# Fitting a nanobody to a PPOX class F420-dependent oxidoreductase

This site poses a problem of mixed chemistry. Basic and acidic side chains, nonpolar patches and exposed backbone lie close together, and a binder must cover them without stranding charges or hydrogen-bonding groups away from water. The target was a PPOX class F420-dependent oxidoreductase from a Chloroflexota bacterium, and the binder a 118-residue nanobody. All structures and binding effects described here were inferred by computation, not observed.

Target sequence: MQWHLLLLVFALLLSPSNLNGFDEPTPLEETMTGSHTPCAIRGKSQVIGRMTPFGIILDAEAVIVSWSRSTPMTTFPESHRDLLKAEVAMLATIGQDGYPQVTALWFLFDEDATLKLSLNSTRQKVKNLQAHPECTFFILDTANPYRTLEVRARAEIMPDADYAFAKKLGAKYGGADLSTNDRPGETRVVISLQPIKVNTWG

Starting nanobody: QVQLVESGGGLVRPGGSLRLSCAASGSILNFIATGWYRQAPGKQRELVARITSLGGTDYADSVKGRFTISRDNAKNAVYLQMNSLKPEDTAVYYCNAESPEDSRDTYWGQGTQVTVSS

Predicted starting complex, target first:
Amino acid sequence: MQWHLLLLVFALLLSPSNLNGFDEPTPLEETMTGSHTPCAIRGKSQVIGRMTPFGIILDAEAVIVSWSRSTPMTTFPESHRDLLKAEVAMLATIGQDGYPQVTALWFLFDEDATLKLSLNSTRQKVKNLQAHPECTFFILDTANPYRTLEVRARAEIMPDADYAFAKKLGAKYGGADLSTNDRPGETRVVISLQPIKVNTWG
Amino acid sequence: QVQLVESGGGLVRPGGSLRLSCAASGSILNFIATGWYRQAPGKQRELVARITSLGGTDYADSVKGRFTISRDNAKNAVYLQMNSLKPEDTAVYYCNAESPEDSRDTYWGQGTQVTVSS
Repeated sequence: MQWHLLLLVFALLLSPSNLNGFDEPTPLEETMTGSHTPCAIRGKSQVIGRMTPFGIILDAEAVIVSWSRSTPMTTFPESHRDLLKAEVAMLATIGQDGYPQVTALWFLFDEDATLKLSLNSTRQKVKNLQAHPECTFFILDTANPYRTLEVRARAEIMPDADYAFAKKLGAKYGGADLSTNDRPGETRVVISLQPIKVNTWG
Repeated sequence: QVQLVESGGGLVRPGGSLRLSCAASGSILNFIATGWYRQAPGKQRELVARITSLGGTDYADSVKGRFTISRDNAKNAVYLQMNSLKPEDTAVYYCNAESPEDSRDTYWGQGTQVTVSS
């Protein structure tokens, strides 16, 4: 019984609970918009079971909720997951004139199952995403162009102040380092794409 | 900041060879693709050869089998080996690179003249 309670707490927090599937009510607070506080509700559930060197037991609630932001792999259908290893993708952003801007670019499908981009902060698509974080990420199979993956997403923009992500992405491309393309004084961001809907064809 | 510098152009007789080099001010690895375009007098600029960051290559039909694009990461350069040169290969050759953040954002060198004549 105790063991199960610990597992339940951990499972709620580790099994990724799905940030978006975390739809439950608690309570805590639905004020999250709060509602990260807590909704955790209560009850639902909880998780735990794994001890780490951090001993994240209680603070754990806030920290673990933060860590469970990763995207579940099941969001991307197995039949098209190979496309996430493609060399380039297309990204469509909402332009200031209301037309989409669509361009090819490098990307990384990172270990947390999240699609990420490394961009100089002065790029128009960064400005577009700051004004309208809704975007569409698209890959087709060049060997069979009727086989496609579309990800409708909301962008989250974070600084890459130490360029750690730029180097991680660069490893996919032979050891490139995009920070060396930047002018002095320019900054770089990581853009994480939080999926809202994934569509496949072919 | 990106600058591309070509070298290796010159005058050569038909059937001869030249090797063009393109050096980048940063890393040549930092691009979706790098390659060579050429423009002969009175003609539009055309793709000659292109190599992607993962090693894929494309060639114009008119140069397949005679020209080879390669990348040397240790020397930070892209090369165009031009063999069996013909008078119709006479042109200004431009190094080109495509941004990994937006492939439509491209960088150009100043060009190097290649002249094939007897």

Numbering is sequential along each chain, without an antibody scheme. Every swap was made in the nanobody, and each design was compared with the working design, the best up to that point.

## The three CDRs and their partners

The first design, S53K/E101R, ranked far worse than the start. In CDR2, Ser53 had hydrogen-bonded to the target's Glu87, while Glu101 in CDR3 had formed salt bridges with the target's Arg123 and Arg188. The variant could not be placed reliably. Putting a positive charge among arginines was a plausible cause, though the lysine may have contributed.

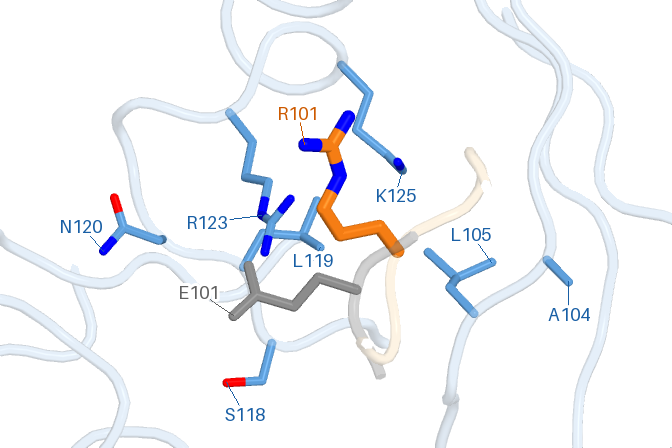
E101R (old side chain gray, new orange) is laid onto the earlier pose near the target's Asn120, Arg123 and Lys125 (blue). The close-ups each come from a single predicted structure, whose polar contacts are dashed; the description keeps to bonds found in a majority of the models.

N30S/S99W/R104H also ranked far worse. Asn30 in CDR1 had hydrogen-bonded to the target's Thr180, Asn181 and Asp177 backbone, which serine at most grazed. Trp99 leaned on the target's Arg123 but lacked the hydrogen bond Ser99 had made, and His104 settled against the target's Thr103. The added packing apparently did not repay the lost polar contacts.

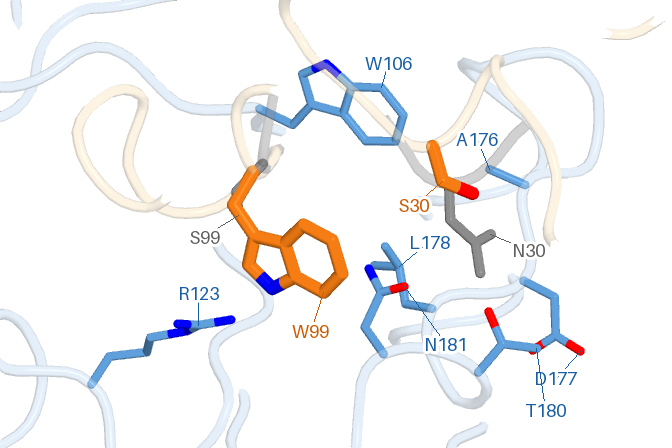
N30S and S99W appear with the target's Arg123, Asp177, Thr180 and Asn181.

L29S/N30S was predicted to diminish binding, so the start remained the working design. Ser29 gave up leucine's packing against the target's Ala176. Ser30 kept hydrogen bonds to the target's Asp177 and Asn181 but missed Thr180, suggesting that a short hydroxyl could not fully replace an amide that both donates and accepts.

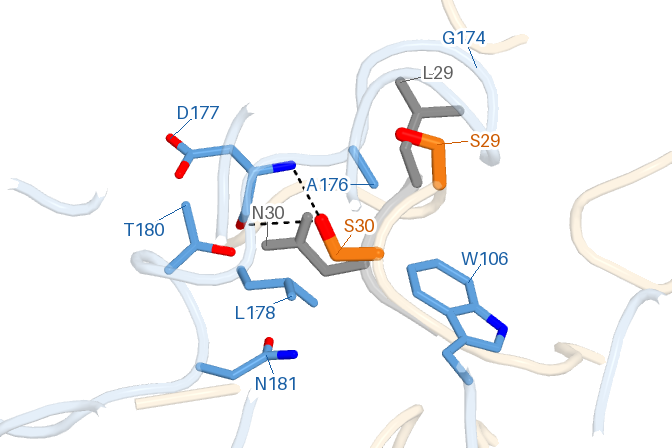
N30S and L29S are shown beside the target's Ala176, Asp177, Thr180 and Asn181.

I32L/E101D ranked better and became the working design. Leu32 kept isoleucine's contacts with the target's Val88, Leu105 and Trp106 and added Ala104. The shorter Asp101 preserved the salt bridges to the target's Arg123 and Arg188 and, although it lost a backbone hydrogen bond to Lys125, no longer lay near the like charge of Asp182. Fuller packing, reduced repulsion or both could explain the gain.

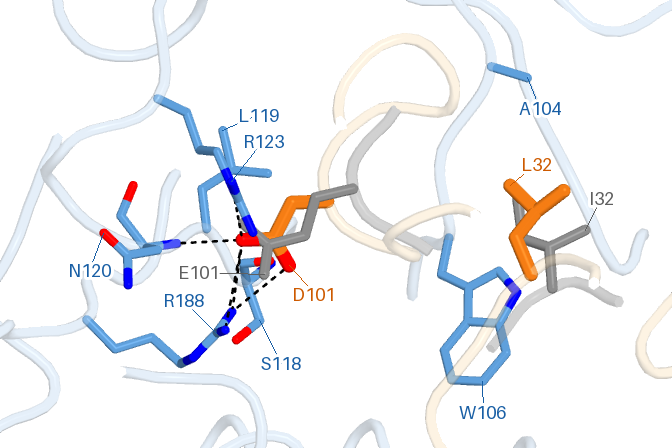
E101D and I32L are drawn with the target's Ala104, Trp106, Arg123 and Arg188.

## CDR1 and CDR3 around the target's Asn181

G26I/T34I was predicted to boost binding, and both swaps were carried forward. Gly26 had made no lasting contact, whereas isoleucine rested on the target's Thr180 and Asn181, even as the nanobody's first two residues lost contacts in that region. Position 34 stayed off the target before and after, so any contribution from it was presumably indirect.

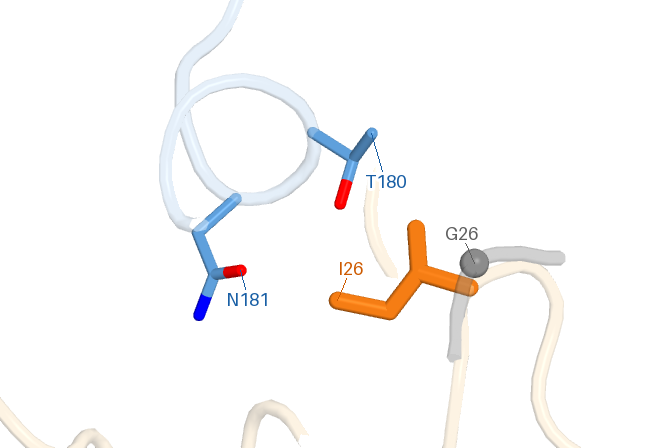
G26I is shown with the target's Thr180 and Asn181.

With N30H/S99D/D101Q, the ranking fell far below that of the working design. No dependable binding arrangement emerged. The swaps replaced the hydrogen-bonding amide at 30, added a charge at 99 and neutralized the carboxylate that had paired with the target's Arg123 and Arg188. Their effects could not be separated.

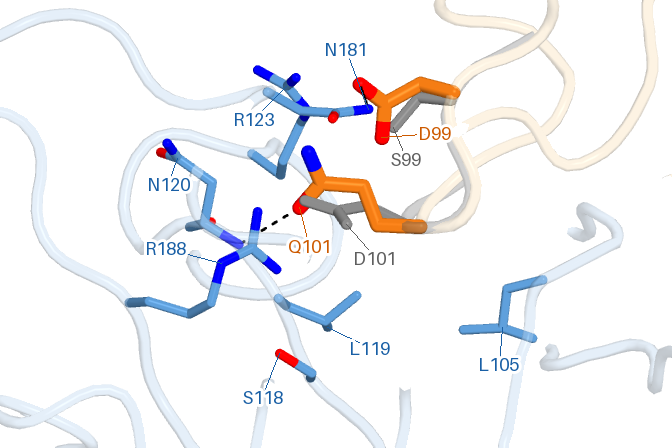
D101Q and S99D appear near the target's Arg123, Asn181 and Arg188.

I26L/F31L ranked far worse, conservative as it looked. The nanobody's Ile26 had lain against the target's Thr180 and Asn181, and its Phe31 had only skimmed the target's Trp106. The new complex was too uncertain to interpret, and those modest contacts did not explain so large a drop. A change in CDR1's shape was one possibility.

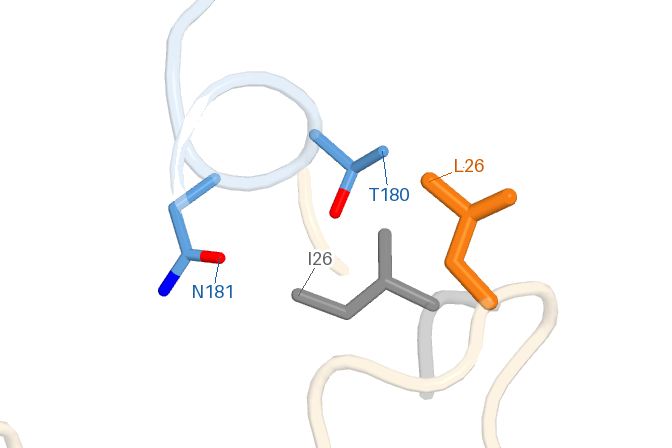
I26L is overlaid on the earlier pose beside the target's Thr180 and Asn181.

## The surface around the target's Trp106

L29I/P100F/Y107W was predicted to diminish binding sharply. The nanobody's Leu29 and Tyr107 had been marginal contacts, but its Pro100 had nestled against the target's Trp106 and Leu178 and shared a backbone hydrogen bond with Trp106. The variant's position was unresolved. Proline restricts the backbone, so phenylalanine may have loosened CDR3 as well as crowding the site.

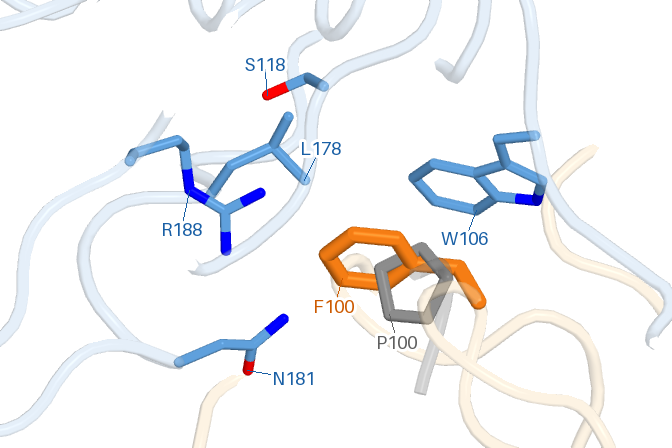
P100F is drawn with the target's Trp106, Leu178 and Asn181.

The pair L29M/L32V ranked far worse too. Methionine at 29 remained as peripheral as leucine. Valine at 32 retained the target's Trp106 but no longer reached Val88, Ala104 or Leu105, and CDR2 lost backbone hydrogen bonds to the target's Glu87. The smaller side chain probably left this nonpolar patch underfilled.

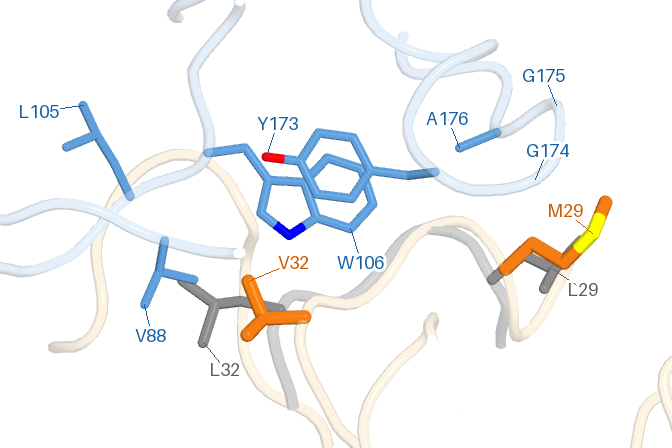
L32V and L29M are shown with the target's Val88, Leu105, Trp106 and Ala176.

## CDR3 along the target's strand, with CDR1 alongside

L29F/D102G/R104N brought a steep drop in predicted binding. The nanobody's Asp102 had hydrogen-bonded to the target's Thr103 and touched Lys125, and its Arg104 had also rested on Thr103. No trustworthy placement was found. Glycine removed a carboxylate and added flexibility, though the aromatic ring at 29 or the swap at 104 could also have mattered.

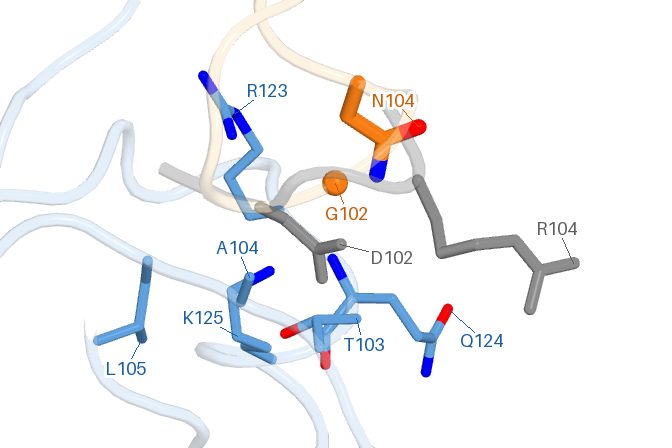
D102G and R104N appear beside the target's Thr103, Ala104 and Lys125.

P100L/D102E ranked far worse. Glutamate kept the charge at 102 but moved it farther out than the aspartate that had met the target's Thr103, while leucine removed the proline ring that had fitted against the target's Trp106. With the pose in doubt, the result suggested only that preserving charge and nonpolar character was not enough.

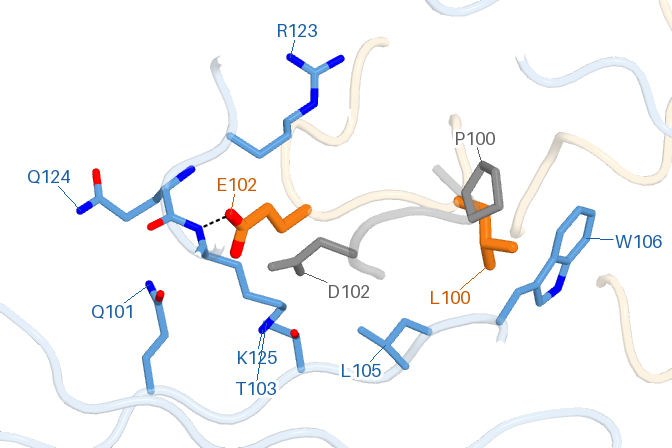
D102E and P100L are drawn near the target's Thr103, Trp106 and Lys125.

For N30R/D102N/Y107W, predicted binding was again greatly diminished. The prediction did not settle on a complex. Arginine was probably too long to reproduce the hydrogen bonds from position 30 to the target's Asp177, Thr180 and Asn181. Asparagine at 102 also erased a negative charge beside the target's Lys125, and the role of the larger ring at 107 was unclear.

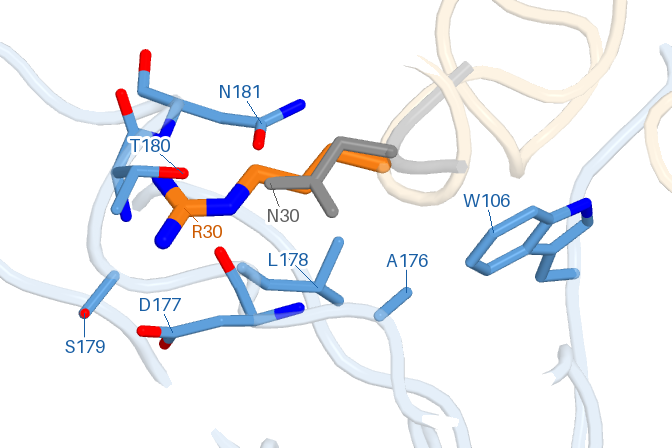
N30R is superposed on the earlier pose near the target's Asp177, Thr180 and Asn181.

D101H/D102Q ranked far behind the working design. It removed both neighboring carboxylates from the part of CDR3 that faced the target's Arg123, Arg188 and Lys125. No credible pose remained to inspect, but lost charge complementarity was a natural reading.

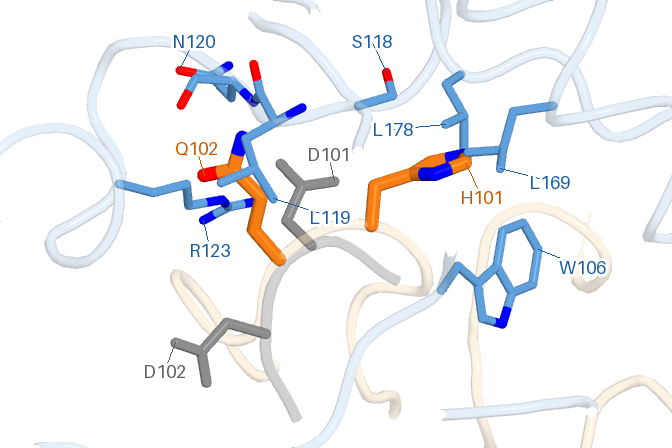
D101H and D102Q are laid onto the earlier pose near the target's Leu119, Asn120 and Arg123.

## The target's Glu87 and Arg123, and their surroundings

S53A/S99D/R104K was predicted to boost binding and became the working design. Ala53 kept the backbone hydrogen bond to the target's Glu87 and the contact with Trp106, and Lys104 touched the target's Thr103 as arginine had. The clearest change was at 99, where a hydrogen bond to the target's Arg123 became a salt bridge, joined by a hydrogen bond to Asn181. S99D was not tested alone, but its presence here pointed to the other swaps as likelier problems in N30H/S99D/D101Q.

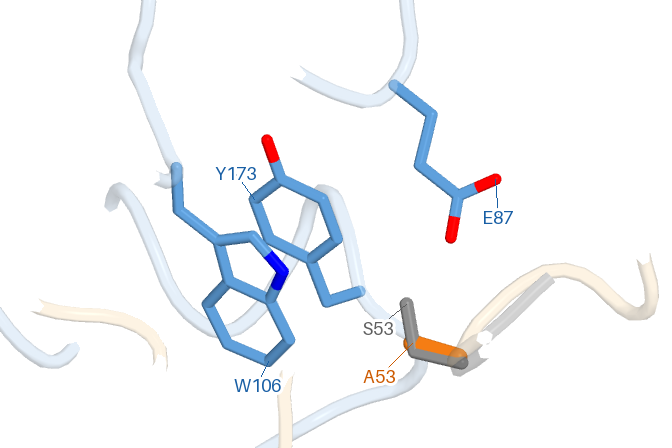
S53A is shown with the target's Glu87, Trp106 and Tyr173.

P100E/S103G ranked far worse. Glutamate put a charge where proline had met the target's nonpolar Trp106 and Leu178. Glycine replaced a serine that had been hydrogen-bonded to the backbone of the target's Ala104. The variant could not be positioned with confidence, perhaps because both swaps freed a loop whose backbone needed to align with the target's strand.

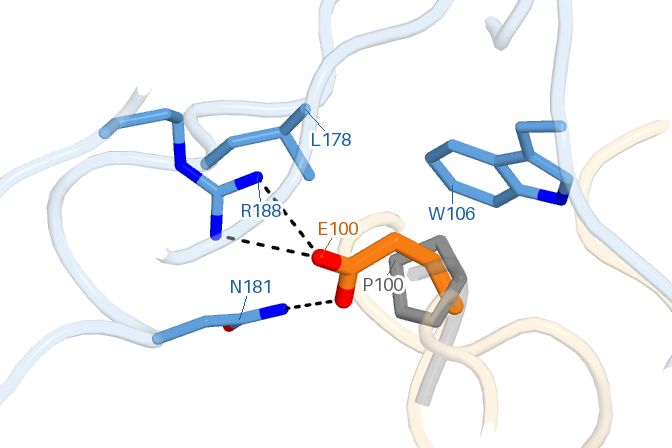
P100E appears with the target's Trp106, Leu178 and Arg188.

L54K/D105G was predicted to diminish binding. In CDR2, Lys54 stayed against the target's Glu87 and exchanged leucine's contact with Tyr173 for packing and a hydrogen bond at Lys172. Gly105 gave up aspartate's salt bridge to the target's Arg123, and the nanobody's Asp99 lost its hydrogen bond to the target's Asn181. The new contacts seemingly fell short of these losses.

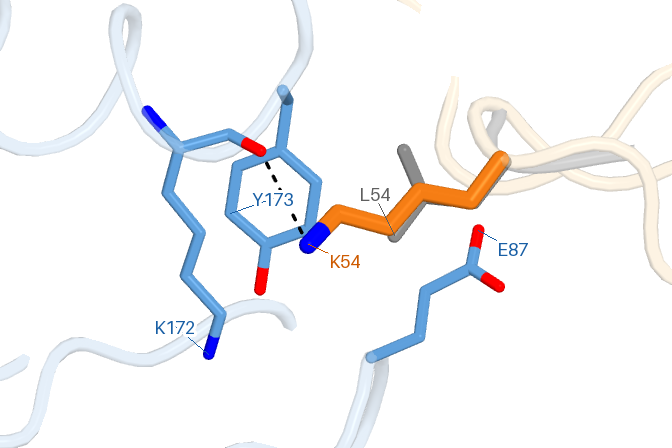
L54K is drawn beside the target's Glu87, Lys172 and Tyr173.

L32M/D101S/D102L ranked far worse. The nanobody shifted, and Met32 missed the target's Ala104. Ser101 offered a hydrogen bond to the target's Arg123 in place of salt bridges to Arg123 and Arg188, while Leu102 lost the salt bridge to the target's Lys125. The nanobody's Ser103 also lost its hydrogen bonds to the target's Ala104, suggesting that the acids had helped hold CDR3 in register.

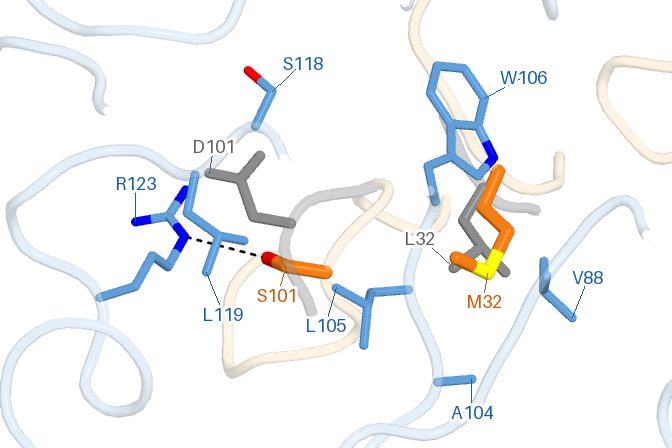
D101S and L32M are shown with the target's Val88, Ala104, Trp106 and Arg123.

N30Y/T52I was predicted to diminish binding greatly. In an altered pose, Tyr30 lay against the target's Trp106, abandoning asparagine's hydrogen bonds to Asp177, Thr180 and Asn181. Ile52 had no hydroxyl to replace threonine's bond to the target's Glu87 and made no stable contact. Nonpolar bulk appeared a poor substitute for these polar links.

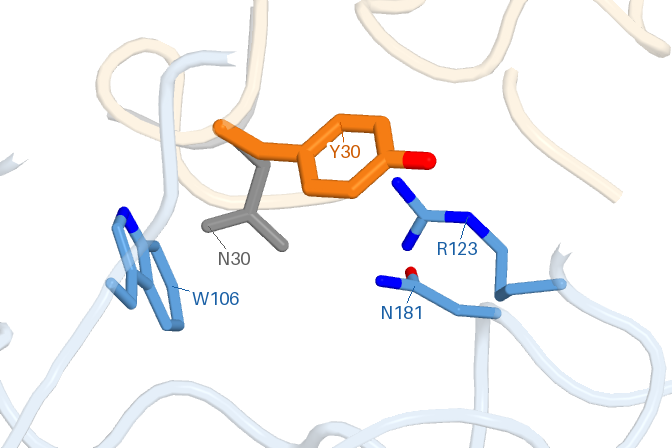
N30Y appears near the target's Trp106, Arg123 and Asn181, with the old binder laid onto the new pose.

## The interface as a whole

The best design overall carried G26I/I32L/T34I/S53A/S99D/E101D/R104K. It ranked far better than the start, and its interface was predicted with confidence.

Final nanobody: QVQLVESGGGLVRPGGSLRLSCAASISILNFLAIGWYRQAPGKQRELVARITALGGTDYADSVKGRFTISRDNAKNAVYLQMNSLKPEDTAVYYCNAEDPDDSKDTYWGQGTQVTVSS

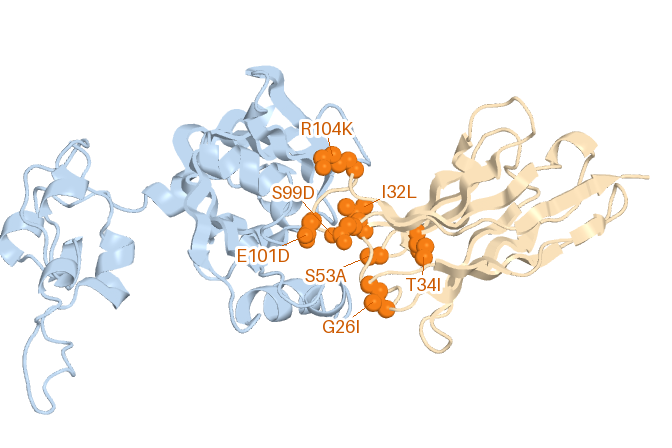
The final complex shows the target in pale blue and the nanobody in pale orange, with side chains that differ from the start as orange spheres.

The predictions favored an acidic CDR3, with aspartates at nanobody positions 99, 101, 102 and 105 facing the target's Arg123, Arg188 and Lys125. Within that loop, they favored Pro100 and Ser103, which paired with the backbone of the target's Trp106 and Ala104.

In CDR1, they favored leucine at 32 to cover the target's Val88 and Ala104 to Trp106, asparagine at 30 to hydrogen-bond with the target's Asp177, Thr180 and Asn181, and isoleucine at 26 to rest on the latter two. In CDR2, the preferred arrangement was a hydroxyl at 52 for the target's Glu87, a small residue at 53 and leucine at 54 against the target's Tyr173.

Because swaps came in groups, these preferences are inferences rather than isolated effects. Taken together, the predictions argued against neutralizing or reversing the CDR3 acids, replacing the proline at 100, introducing glycine into that loop, shrinking position 32, or exchanging the amide at 30 for something shorter or bulkier.